# Substitutions in an antibody Fv modelled against ribosomal protein eL31

## The starting design

The starting design was an antibody Fv placed against large ribosomal subunit protein eL31 from the TACK group of archaea. All structures and outcomes were computed rather than measured, with the effect of each sequence change inferred from a predicted complex.

Target sequence: MSESEAIPERVYVIPLRKAYYVPRKKRANKAVRIIREFVQRHLHVSEVKIGSRLNEYVWSRNCEKPPRKVKVVVRKLDEETAEVDLASE

Starting design: VH: QVQLVQSGAEVKKPGSSVKVSCKASGGTISDYDVSWVRQAPGQGLEWMGWIYHLVDATNYAQKFQGRVIITADESSNTAYMELNSLKSEDTAVYYCAKEARERYGGGRTPLAGAFDIWGQGTMVTVSS VL: DIVLTQTPLSLPVSLGDQASISCRSSQSLLSSNGYSYLHWYLQKPGQSPKLLIYKVSNRASGVPDRFSGSGSGTDFTLKISRVEAEDLGVYFCSQEDYKNITTFGAGTKLELK

A model of the two together, with the target as the first chain:
């Protein structure tokens, strides 16, 4: 439960347009994969925990109509793990 | 074998723009994270920015923010760097380079910021 | 942006010498995962840079084992155990920071005495 001032949160706007390159029924899953891979590459981690608000937002309309972009907050939890969730407002 | 082949040398006037191309062969440009790096005569290497292929997102060095546009065109298998409002100090060789990947198990892991394949360079001369 | 300071800027050698090139960063490059995304390149005259070492100490494909990299935090070193003629040129260190911005050191010219 230690708090560190050296772990900055970061905000990204992640385009999800390429999720629409796959069949309609797979688009929400592709959107989640895009988000995960984006975070892995940018925070240099192998594991990404998708927050519940973000997951619900991506699936909110249905699996065929994920949002075209998403604003997220990302933070590193440990050496190999980051957490990403929907940014407030 | 992946190769990056760049467009030829250009001579430009101050205030104009240049667009340098970087065509992939032996691979698909849209699978690569492509960076652009320049080198003024007799000087070192200066990173300008990159395009992250997964989402076509770009990130630019602060010095070039607002003047540089990096794109990739899947249909022509070519990445581009456009530099606007040219000045004489923009005279340099411009390189495209792709980020290396490390094969591990059944996947590929990006080697963040390590460039394993470079184009041959494009000389851009800005003179009045 | 993270500044990489290379020393020396010029390193005259004789063939067969051991060479050592330093790269010092303005901020620690040790991330919480234990990796530093610090890399080394060689640029021979008239050529594009060539990746030699990635992530501090890993040799790129085809790079002879006389090249070794080491370091952590802010201090990194490239060593060449026995300099050969094909090793002459300018060596650059580079890094990718937490904002995914790449910067290069100014270069170290390895040249014959």
């Amino acid at each position: 439960m230690s708090e560190s001032e050296a772990i900055p949160e970061r905000v990204y706007v992640i385009p999800l347009r390429k999720a629409y390159y796959v069949p309609r029924k797979k688009r929400a899953n592709k959107a989640v994969r895009i988000i995960r891979e984006f975070v892995q590459r940018h925070l240099h981690v192998s594991e990404v925990k998708i927050g519940s608000r973000l997951n619900e937002y991506v699936w909110s309309r249905n699996c065929e109509k994920p949002p075209r972009k998403v604003k997220v907050v990302v933070r590193k939890l440990d050496e190999e793990t980051a957490e990403v969730d929907l940014a407030s407002e | 074998q992946v190769q990056l082949v760049q467009s030829g040398a250009e001579v430009k006037k101050p205030g104009s723009s240049v667009k340098v191309s970087c065509k992939a062969s032996g691979g698909t440009i849209s699978d690569y994270d492509v960076s652009w790096v320049r080198q003024a005569p007799g000087q070192g290497l200066e990173w300008m920015g990159w395009i992250y292929h997964l989402v076509d997102a770009t990130n630019y060095a602060q010095k070039f923010q607002g003047r540089v546009i990096i794109t990739a065109d899947e249909s022509s298998n070519t990445a581009y760097m456009e530099l606007n409002s040219l000045k004489s100090e923009d005279t340099a060789v411009y390189y495209c380079a792709k980020e290396a990947r490390e094969r591990y198990g059944g996947g590929r892991t990006p080697l963040a910021g390590a460039f394993d394949i470079w184009g041959q360079g494009t000389m851009v001369t800005v003179s009045s | 942006d993270i500044v990489l300071t290379q020393t020396p800027l010029s390193l005259p050698v004789s063939l067969g010498d051991q060479a050592s090139i330093s790269c010092r960063s303005s901020q620690s490059l040790l991330s919480s995962n234990g990796y530093s995304y610090l890399h080394w390149y060689l640029q021979k005259p008239g050529q594009s840079p060539k990746l030699l070492i990635y992530k501090v100490s890993n040799r790129a494909s085809g790079v002879p084992d006389r090249f070794s990299g080491s370091g952590s935090g802010t201090d990194f070193t490239l060593k060449i155990s026995r300099v050969e003629a094909e090793d002459l040129g300018v060596y650059f260190c580079s890094q990718e920071d937490y904002k995914n911005i790449t910067t290069f050191g100014a270069g170290t010219k390895l040249e014959l005495k």

H: and L: mark the binder's heavy and light chains, and residues without a prefix belong to the target. Numbering is sequential along each chain.

CDR-H2 lay along a target helix, touching Ile34, Glu37, Phe38, Arg41 and His42, and also reached Pro15 and Lys18. Arg41 packed against H:Trp50, H:Tyr52 and H:Pro110 and formed salt bridges with H:Glu99 and L:Glu96. The light chain met His42, the loop residues His44 and Glu79, and Arg10 on a strand. Each round modified the best design so far, termed the template, and was compared with it.

## Round 1: H:W50T and L:S32R

H:Trp50 in CDR-H2 packed against Arg41, while L:Ser32 in CDR-L1 only grazed Lys76, Asp78 and Glu79. Incorporating H:W50T and L:S32R was predicted to reduce affinity sharply, and the template was kept.

L:Arg32 lay against Glu79 with a backbone hydrogen bond, but H:Thr50 made no persistent contact. Although Arg41 gained a salt bridge with H:Asp33, CDR-H2 lost links to Lys18, Glu37 and Phe38. Removing the broad indole ring may have loosened this loop.

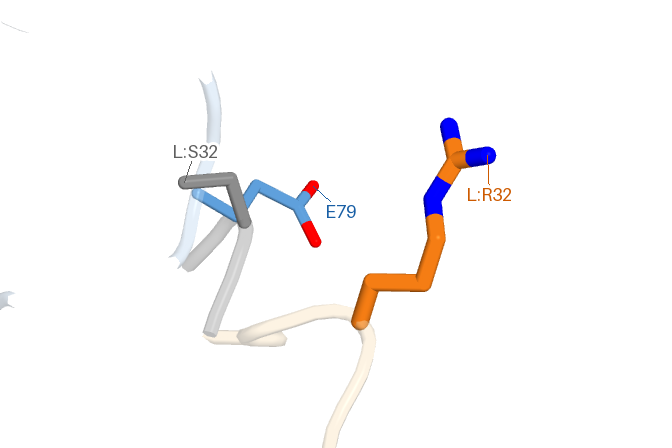
L:S32R beside Glu79, with the old binder laid onto the new pose; in close-ups the old side chain is gray, the new one orange and target residues blue. These views use one predicted model apiece and draw its polar contacts as dashes; only those that persist from model to model count as bonds in the text.

## Round 2: H:L54I, L:Y37L and L:E96D

H:Leu54 rested on Ile34 and Glu37, and L:Tyr37 on His44. L:Glu96 in CDR-L3 formed a salt bridge with Arg41 and a hydrogen bond with His44. Following these substitutions, the binder was predicted to bind far more weakly, and the variant was discarded.

The complex could not be modelled reliably, so no new contacts could be assigned. Aspartate is one methylene shorter than glutamate and may have fallen short of Arg41 and His44.

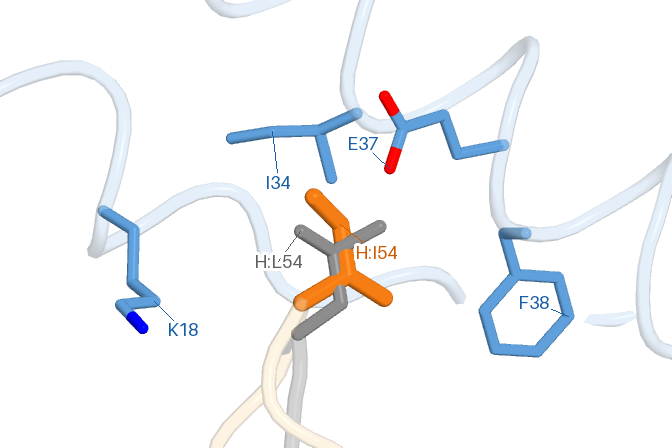
H:L54I with Lys18, Ile34, Glu37 and Phe38.

## Round 3: H:A112E and L:E96D

H:Ala112 in CDR-H3 packed against His44, the histidine that L:Glu96 engaged along with Arg41. In the H:A112E/L:E96D variant, predicted recognition of the target was much poorer than in the template, which was retained.

The binding mode was again uncertain. The shared L:E96D substitution cast suspicion on the shorter acid, although it was never tested alone. A glutamate in place of the small alanine could also have crowded the site.

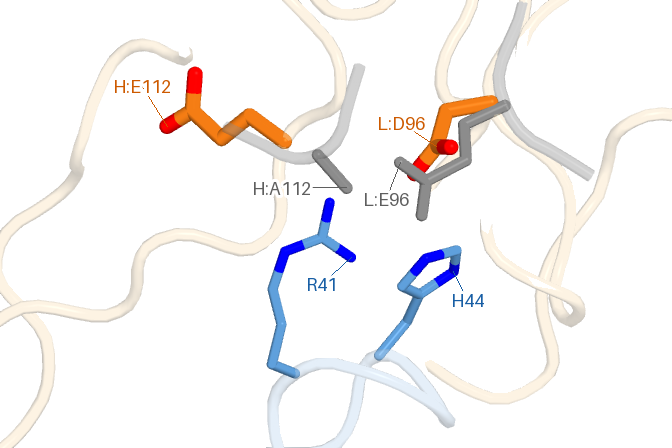
L:E96D and H:A112E near Arg41 and His44, with the variant laid onto the earlier design's pose.

## Round 4: H:D33S and L:N33Y

H:Asp33 in CDR-H1 was at the margin of Arg41. L:Asn33 hydrogen-bonded to the His44 backbone and packed against Glu79. Incorporating H:D33S and L:N33Y was predicted to boost affinity, and this variant became the template.

The binder shifted on the target. H:Ser33 packed against Arg41 and hydrogen-bonded to it, whereas L:Tyr33 only brushed Lys76 and Glu79. H:Tyr52 moved its hydrogen bond from the backbone to the side chain of Glu37, and H:His53 added one to Lys18. A small hydroxyl may have fitted beside Arg41 better than another carboxylate, although either substitution could have driven the shift.

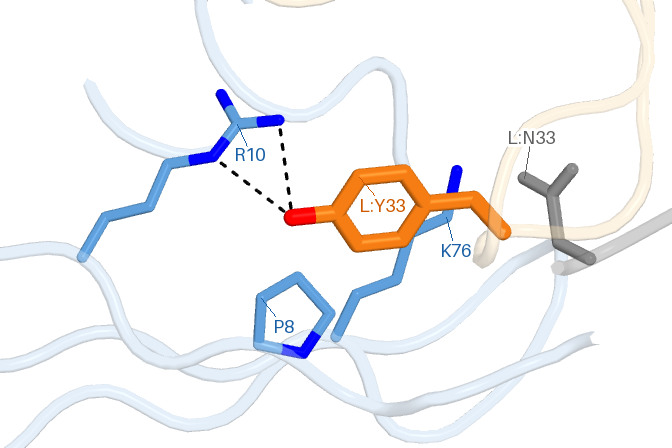
L:N33Y with Pro8, Arg10 and Lys76, the old binder laid onto the new pose.

## Round 5: H:A112H and L:S32Y

H:Ala112 still lay against His44, and L:Ser32 now skimmed Ser4, Glu5 and Ala6. Following H:A112H and L:S32Y, modelled binding was far weaker, and neither was carried forward.

H:His112 hydrogen-bonded to Arg41 and the Gln40 backbone and packed against Arg41 and His44, while L:Tyr32 met Ile7. These added contacts did not explain the loss. Together with round 3, the result suggested that H:112 tolerated bulk poorly.

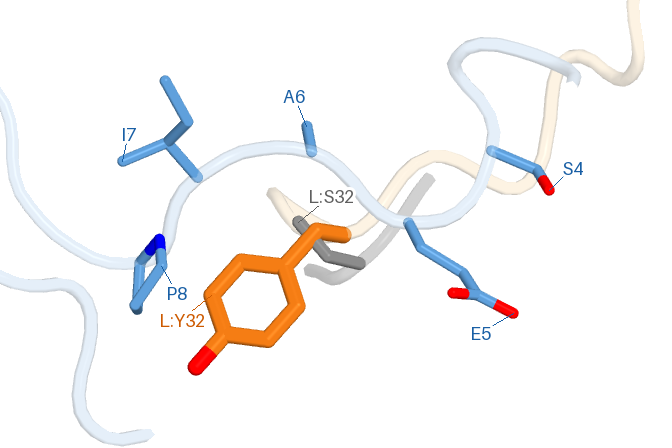
L:S32Y beside the target segment from Ser4 to Pro8.

## Round 6: H:T109V and L:Y37V

H:Thr109 in CDR-H3 packed against Ser46. L:Tyr37 lay on His44 and hydrogen-bonded to its backbone. In the H:T109V/L:Y37V variant, predicted recognition was about equal to that of the template, which stayed in place.

H:Val109, similar in shape to threonine, kept the Ser46 contact, and H:Tyr104 joined it. L:Val37 scarcely reached His44. Both original hydroxyls appeared dispensable, unless the two changes offset each other.

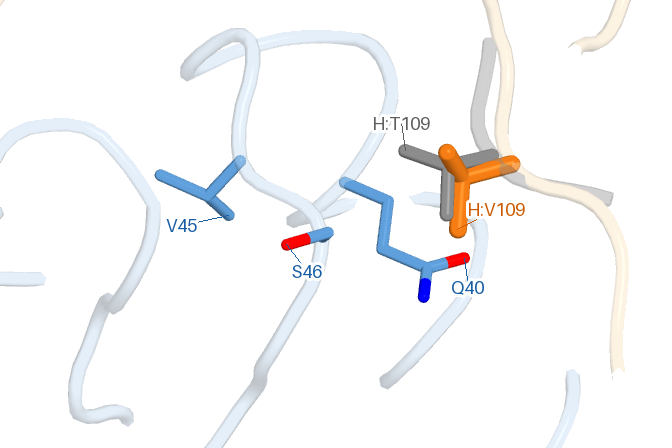
H:T109V with Gln40, Val45 and Ser46.

## Round 7: H:E99D, L:S32T and L:G34L

H:Glu99 in CDR-H3 packed against Arg41 and formed a salt bridge with it. L:Ser32 lightly touched Ser4 to Ala6, and L:Gly34 grazed Glu79. Incorporating these substitutions was predicted to raise affinity, and all were adopted into the template.

None of the new side chains held a persistent contact. Elsewhere, L:Lys55 in CDR-L2 gained a salt bridge with Glu80 and H:Tyr104 met Ser46, while L:Tyr37 and L:Asn100 lost interactions with His44. The benefit was probably indirect, perhaps because replacing a flexible glycine changed how CDR-L1 settled.

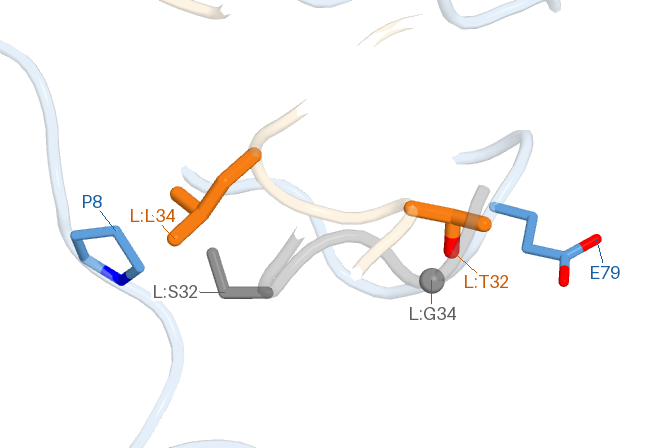
L:S32T and L:G34L with Pro8 and Glu79, the old binder laid onto the new pose.

## Round 8: L:Y33N and L:L34G

L:Tyr33 now packed against Lys76, while L:Leu34 had no lasting target contact. Following reversion of both to their starting residues, the binder was predicted to bind more weakly, and the template was kept.

L:Asn33 and L:Gly34 made only glancing contacts around Lys76. L:Tyr37 and L:Asn100 regained contact with His44, but the bridge from L:Lys55 to Glu80 disappeared. At least one of the larger CDR-L1 residues therefore contributed, possibly by positioning the light chain for that bridge.

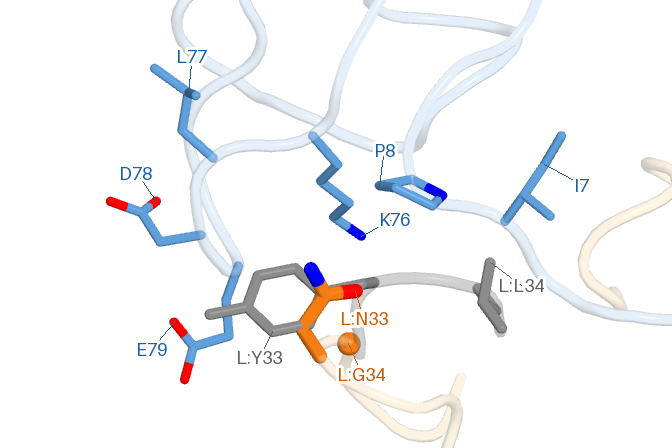
L:Y33N and L:L34G with Ile7, Pro8 and the stretch from Lys76 to Glu79.

## Round 9: H:Y52I and L:L34S

H:Tyr52 hydrogen-bonded to Glu37 and packed against both it and Arg41, whereas L:Leu34 had no regular partner. In the H:Y52I/L:L34S variant, computed recognition was poorer than in the template, and the pair was dropped.

H:Ile52 kept only the Arg41 packing, and L:Ser34 did not engage the target. The binder moved, gaining contacts at Arg33, Val45 and Ser46 but losing the salt bridge from H:Asp56 to Lys18. An aliphatic side chain cannot hydrogen-bond to Glu37, which may have let CDR-H2 slip.

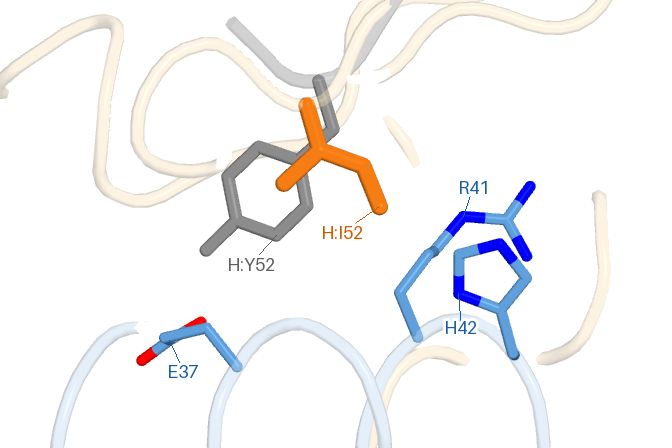
H:Y52I with Glu37, Arg41 and His42.

## Round 10: H:L54G and L:Y33R

H:Leu54 packed against Glu37, and L:Tyr33 against Lys76. Incorporating H:L54G and L:Y33R was predicted to leave affinity essentially unaltered, so the template was unchanged.

H:Gly54 just reached Lys18, and L:Arg33 skimmed Glu3 to Glu5. H:His53 lost its packing on Lys18, while H:Ala57 met Phe38 and L:Tyr37 met His44. Neither replaced side chain seemed essential, perhaps because neighbouring residues compensated.

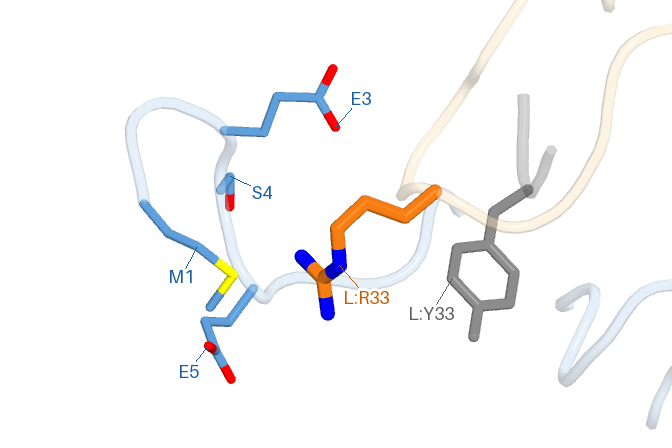
L:Y33R near Met1, Glu3, Ser4 and Glu5, with the old binder laid onto the new pose.

## Round 11: H:D31N, H:W50L and L:S36A

H:Asp31 in CDR-H1 formed a salt bridge with Arg33, H:Trp50 covered Arg41 and His42, and L:Ser36 grazed His44. Following these substitutions, predicted binding was weaker, and none was retained.

The neutral H:Asn31 hardly touched Arg33, H:Leu50 only brushed Arg41, and L:Ala36 had no stable contact. As in round 1, a smaller residue at H:50 gave up the packing on Arg41, although the lost charge pair could equally have been responsible.

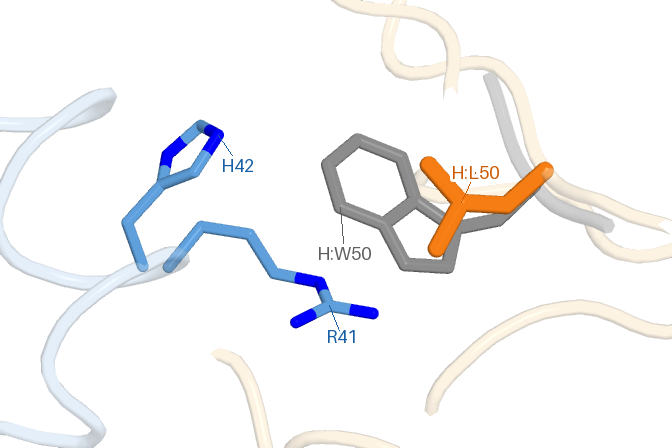
H:W50L with Arg41 and His42.

## Round 12: H:Y52H and H:D56E

H:Tyr52 spanned Glu37 and Arg41. H:Asp56 packed against Pro15 and Lys18 and formed salt bridges with Arg17 and Lys18. In the H:Y52H/H:D56E variant, predicted recognition roughly matched that of the template, which was kept.

H:His52 preserved the hydrogen bond to Glu37 and the packing on Arg41. H:Glu56 kept the Arg17 bridge and still lay against Pro15 and Lys18, without bridging the latter. Conserving a polar ring and a negative charge apparently sufficed.

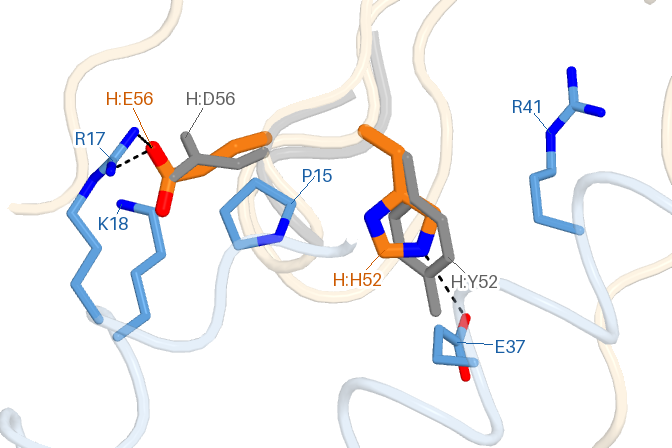
H:D56E and H:Y52H with Pro15, Arg17, Lys18, Glu37 and Arg41.

## Round 13: L:Y33G, L:D97N and L:N100R

L:Tyr33 rested on Lys76. In CDR-L3, L:Asp97 grazed His44, and L:Asn100 packed against His42 and hydrogen-bonded to its backbone. Incorporating these substitutions was predicted to reduce affinity greatly, and the variant was set aside.

L:Gly33 and L:Asn97 made no lasting contacts. L:Arg100 hydrogen-bonded to the Val45 backbone but brought its positive charge against Arg41. The binder shifted, losing the packing of H:Ser33 on Arg41 and H:Trp50 on His42, as well as the Glu80 bridge. Charge repulsion was a plausible cause.

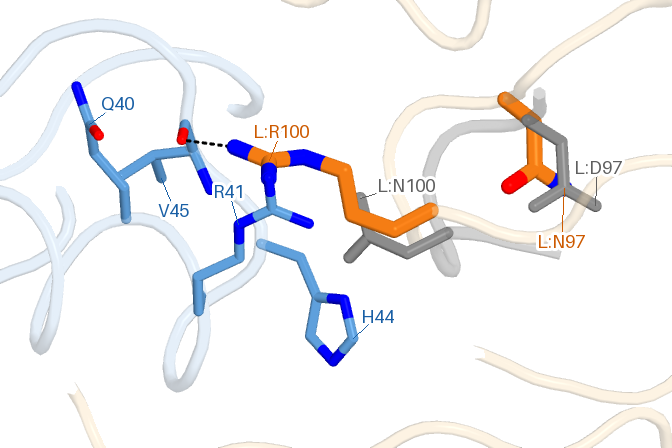
L:N100R and L:D97N with Gln40, Arg41, His44 and Val45, the old binder laid onto the new pose.

## Round 14: H:Y52V, H:R101D and L:Y37H

Glu37 had a hydrogen bond with H:Tyr52 and a salt bridge with H:Arg101 in CDR-H3, while L:Tyr37 now hydrogen-bonded to Glu79. Following these substitutions, the binder was expected to bind more weakly, and the template stood.

H:Val52 packed only against Arg41, and H:Asp101 disengaged from the target. L:His37 packed against His44 and hydrogen-bonded to it. The loss of both polar partners of Glu37 probably outweighed this, in keeping with the contrast between isoleucine and histidine at H:52.

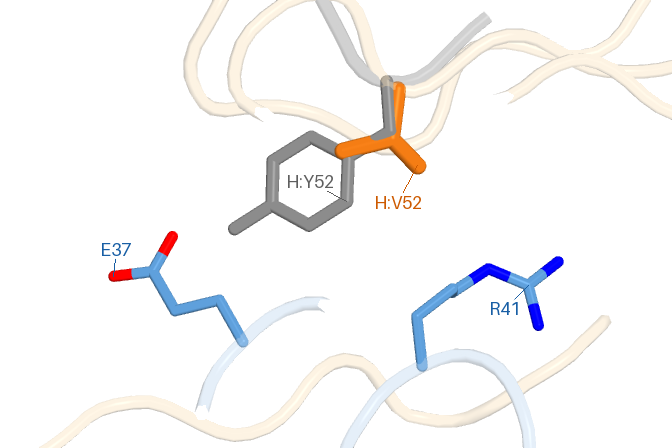
H:Y52V with Glu37 and Arg41.

## Round 15: H:H53D and H:V55I

H:His53 packed against Lys18 and hydrogen-bonded to it through both backbone and side chain. H:Val55 lay on Ile34, Glu37 and Phe38. In the H:H53D/H:V55I variant, predicted recognition was improved over the template, and both substitutions were carried forward.

H:Asp53 kept the backbone hydrogen bond and formed a salt bridge with Lys18, while H:Asp56 lost its own bridge to that lysine. H:Ile55 retained the valine's contacts and extended to Arg41, and H:Leu54 reached Arg33. Better charge pairing, fuller packing along the helix, or both could have accounted for the gain.

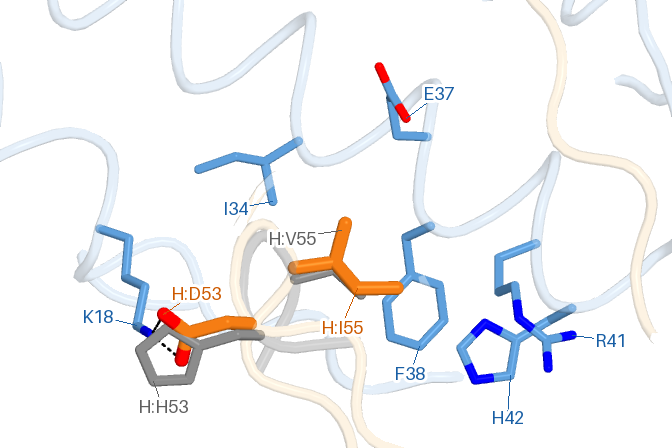
H:V55I and H:H53D with Lys18, Ile34, Glu37, Phe38, Arg41 and His42.

## The final design

The round 15 variant was the best overall, with a confidently modelled interface and far stronger predicted binding than the start. It carried H:D33S, H:H53D, H:V55I, H:E99D, L:S32T, L:N33Y and L:G34L. In this complex, H:Asp99 formed a salt bridge with Arg41, and L:Tyr33 lay on Ile7 and Pro8.

Final design: VH: QVQLVQSGAEVKKPGSSVKVSCKASGGTISDYSVSWVRQAPGQGLEWMGWIYDLIDATNYAQKFQGRVIITADESSNTAYMELNSLKSEDTAVYYCAKDARERYGGGRTPLAGAFDIWGQGTMVTVSS VL: DIVLTQTPLSLPVSLGDQASISCRSSQSLLSTYLYSYLHWYLQKPGQSPKLLIYKVSNRASGVPDRFSGSGSGTDFTLKISRVEAEDLGVYFCSQEDYKNITTFGAGTKLELK

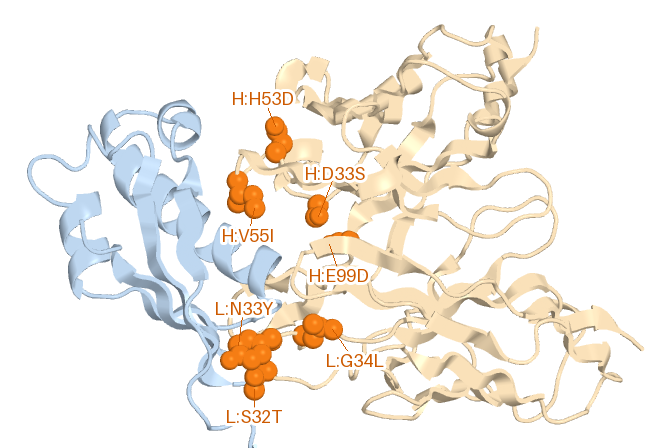
The final complex, with the target in pale blue, the binder in pale orange and side chains differing from the start as orange spheres.

## What the predictions favored against eL31

Because substitutions were always combined, preferences at single positions remained inferences. Arg41 was the centre of the interface, and the predictions favored surrounding it with a large aromatic at H:50, a small hydroxyl at H:33, glutamate at L:96 and aspartate at H:99. Glu37 was best served by a hydrogen-bonding ring at H:52 and arginine at H:101, and the patch at Ile34 and Phe38 by isoleucine at H:55.

Acids at H:31, H:53 and H:56 complemented Arg33, Lys18 and Arg17, respectively, and L:Lys55 paired with Glu80. Asparagine at L:100 and alanine at H:112 suited His42 and His44. In CDR-L1, tyrosine and leucine at L:33 and L:34 were preferred to asparagine and glycine, while H:54, H:109 and L:37 tolerated some variation.

The predictions disfavored variants that shrank H:Trp50, shortened L:Glu96, enlarged H:Ala112, removed the polar partners of Glu37 or placed a positive charge against Arg41.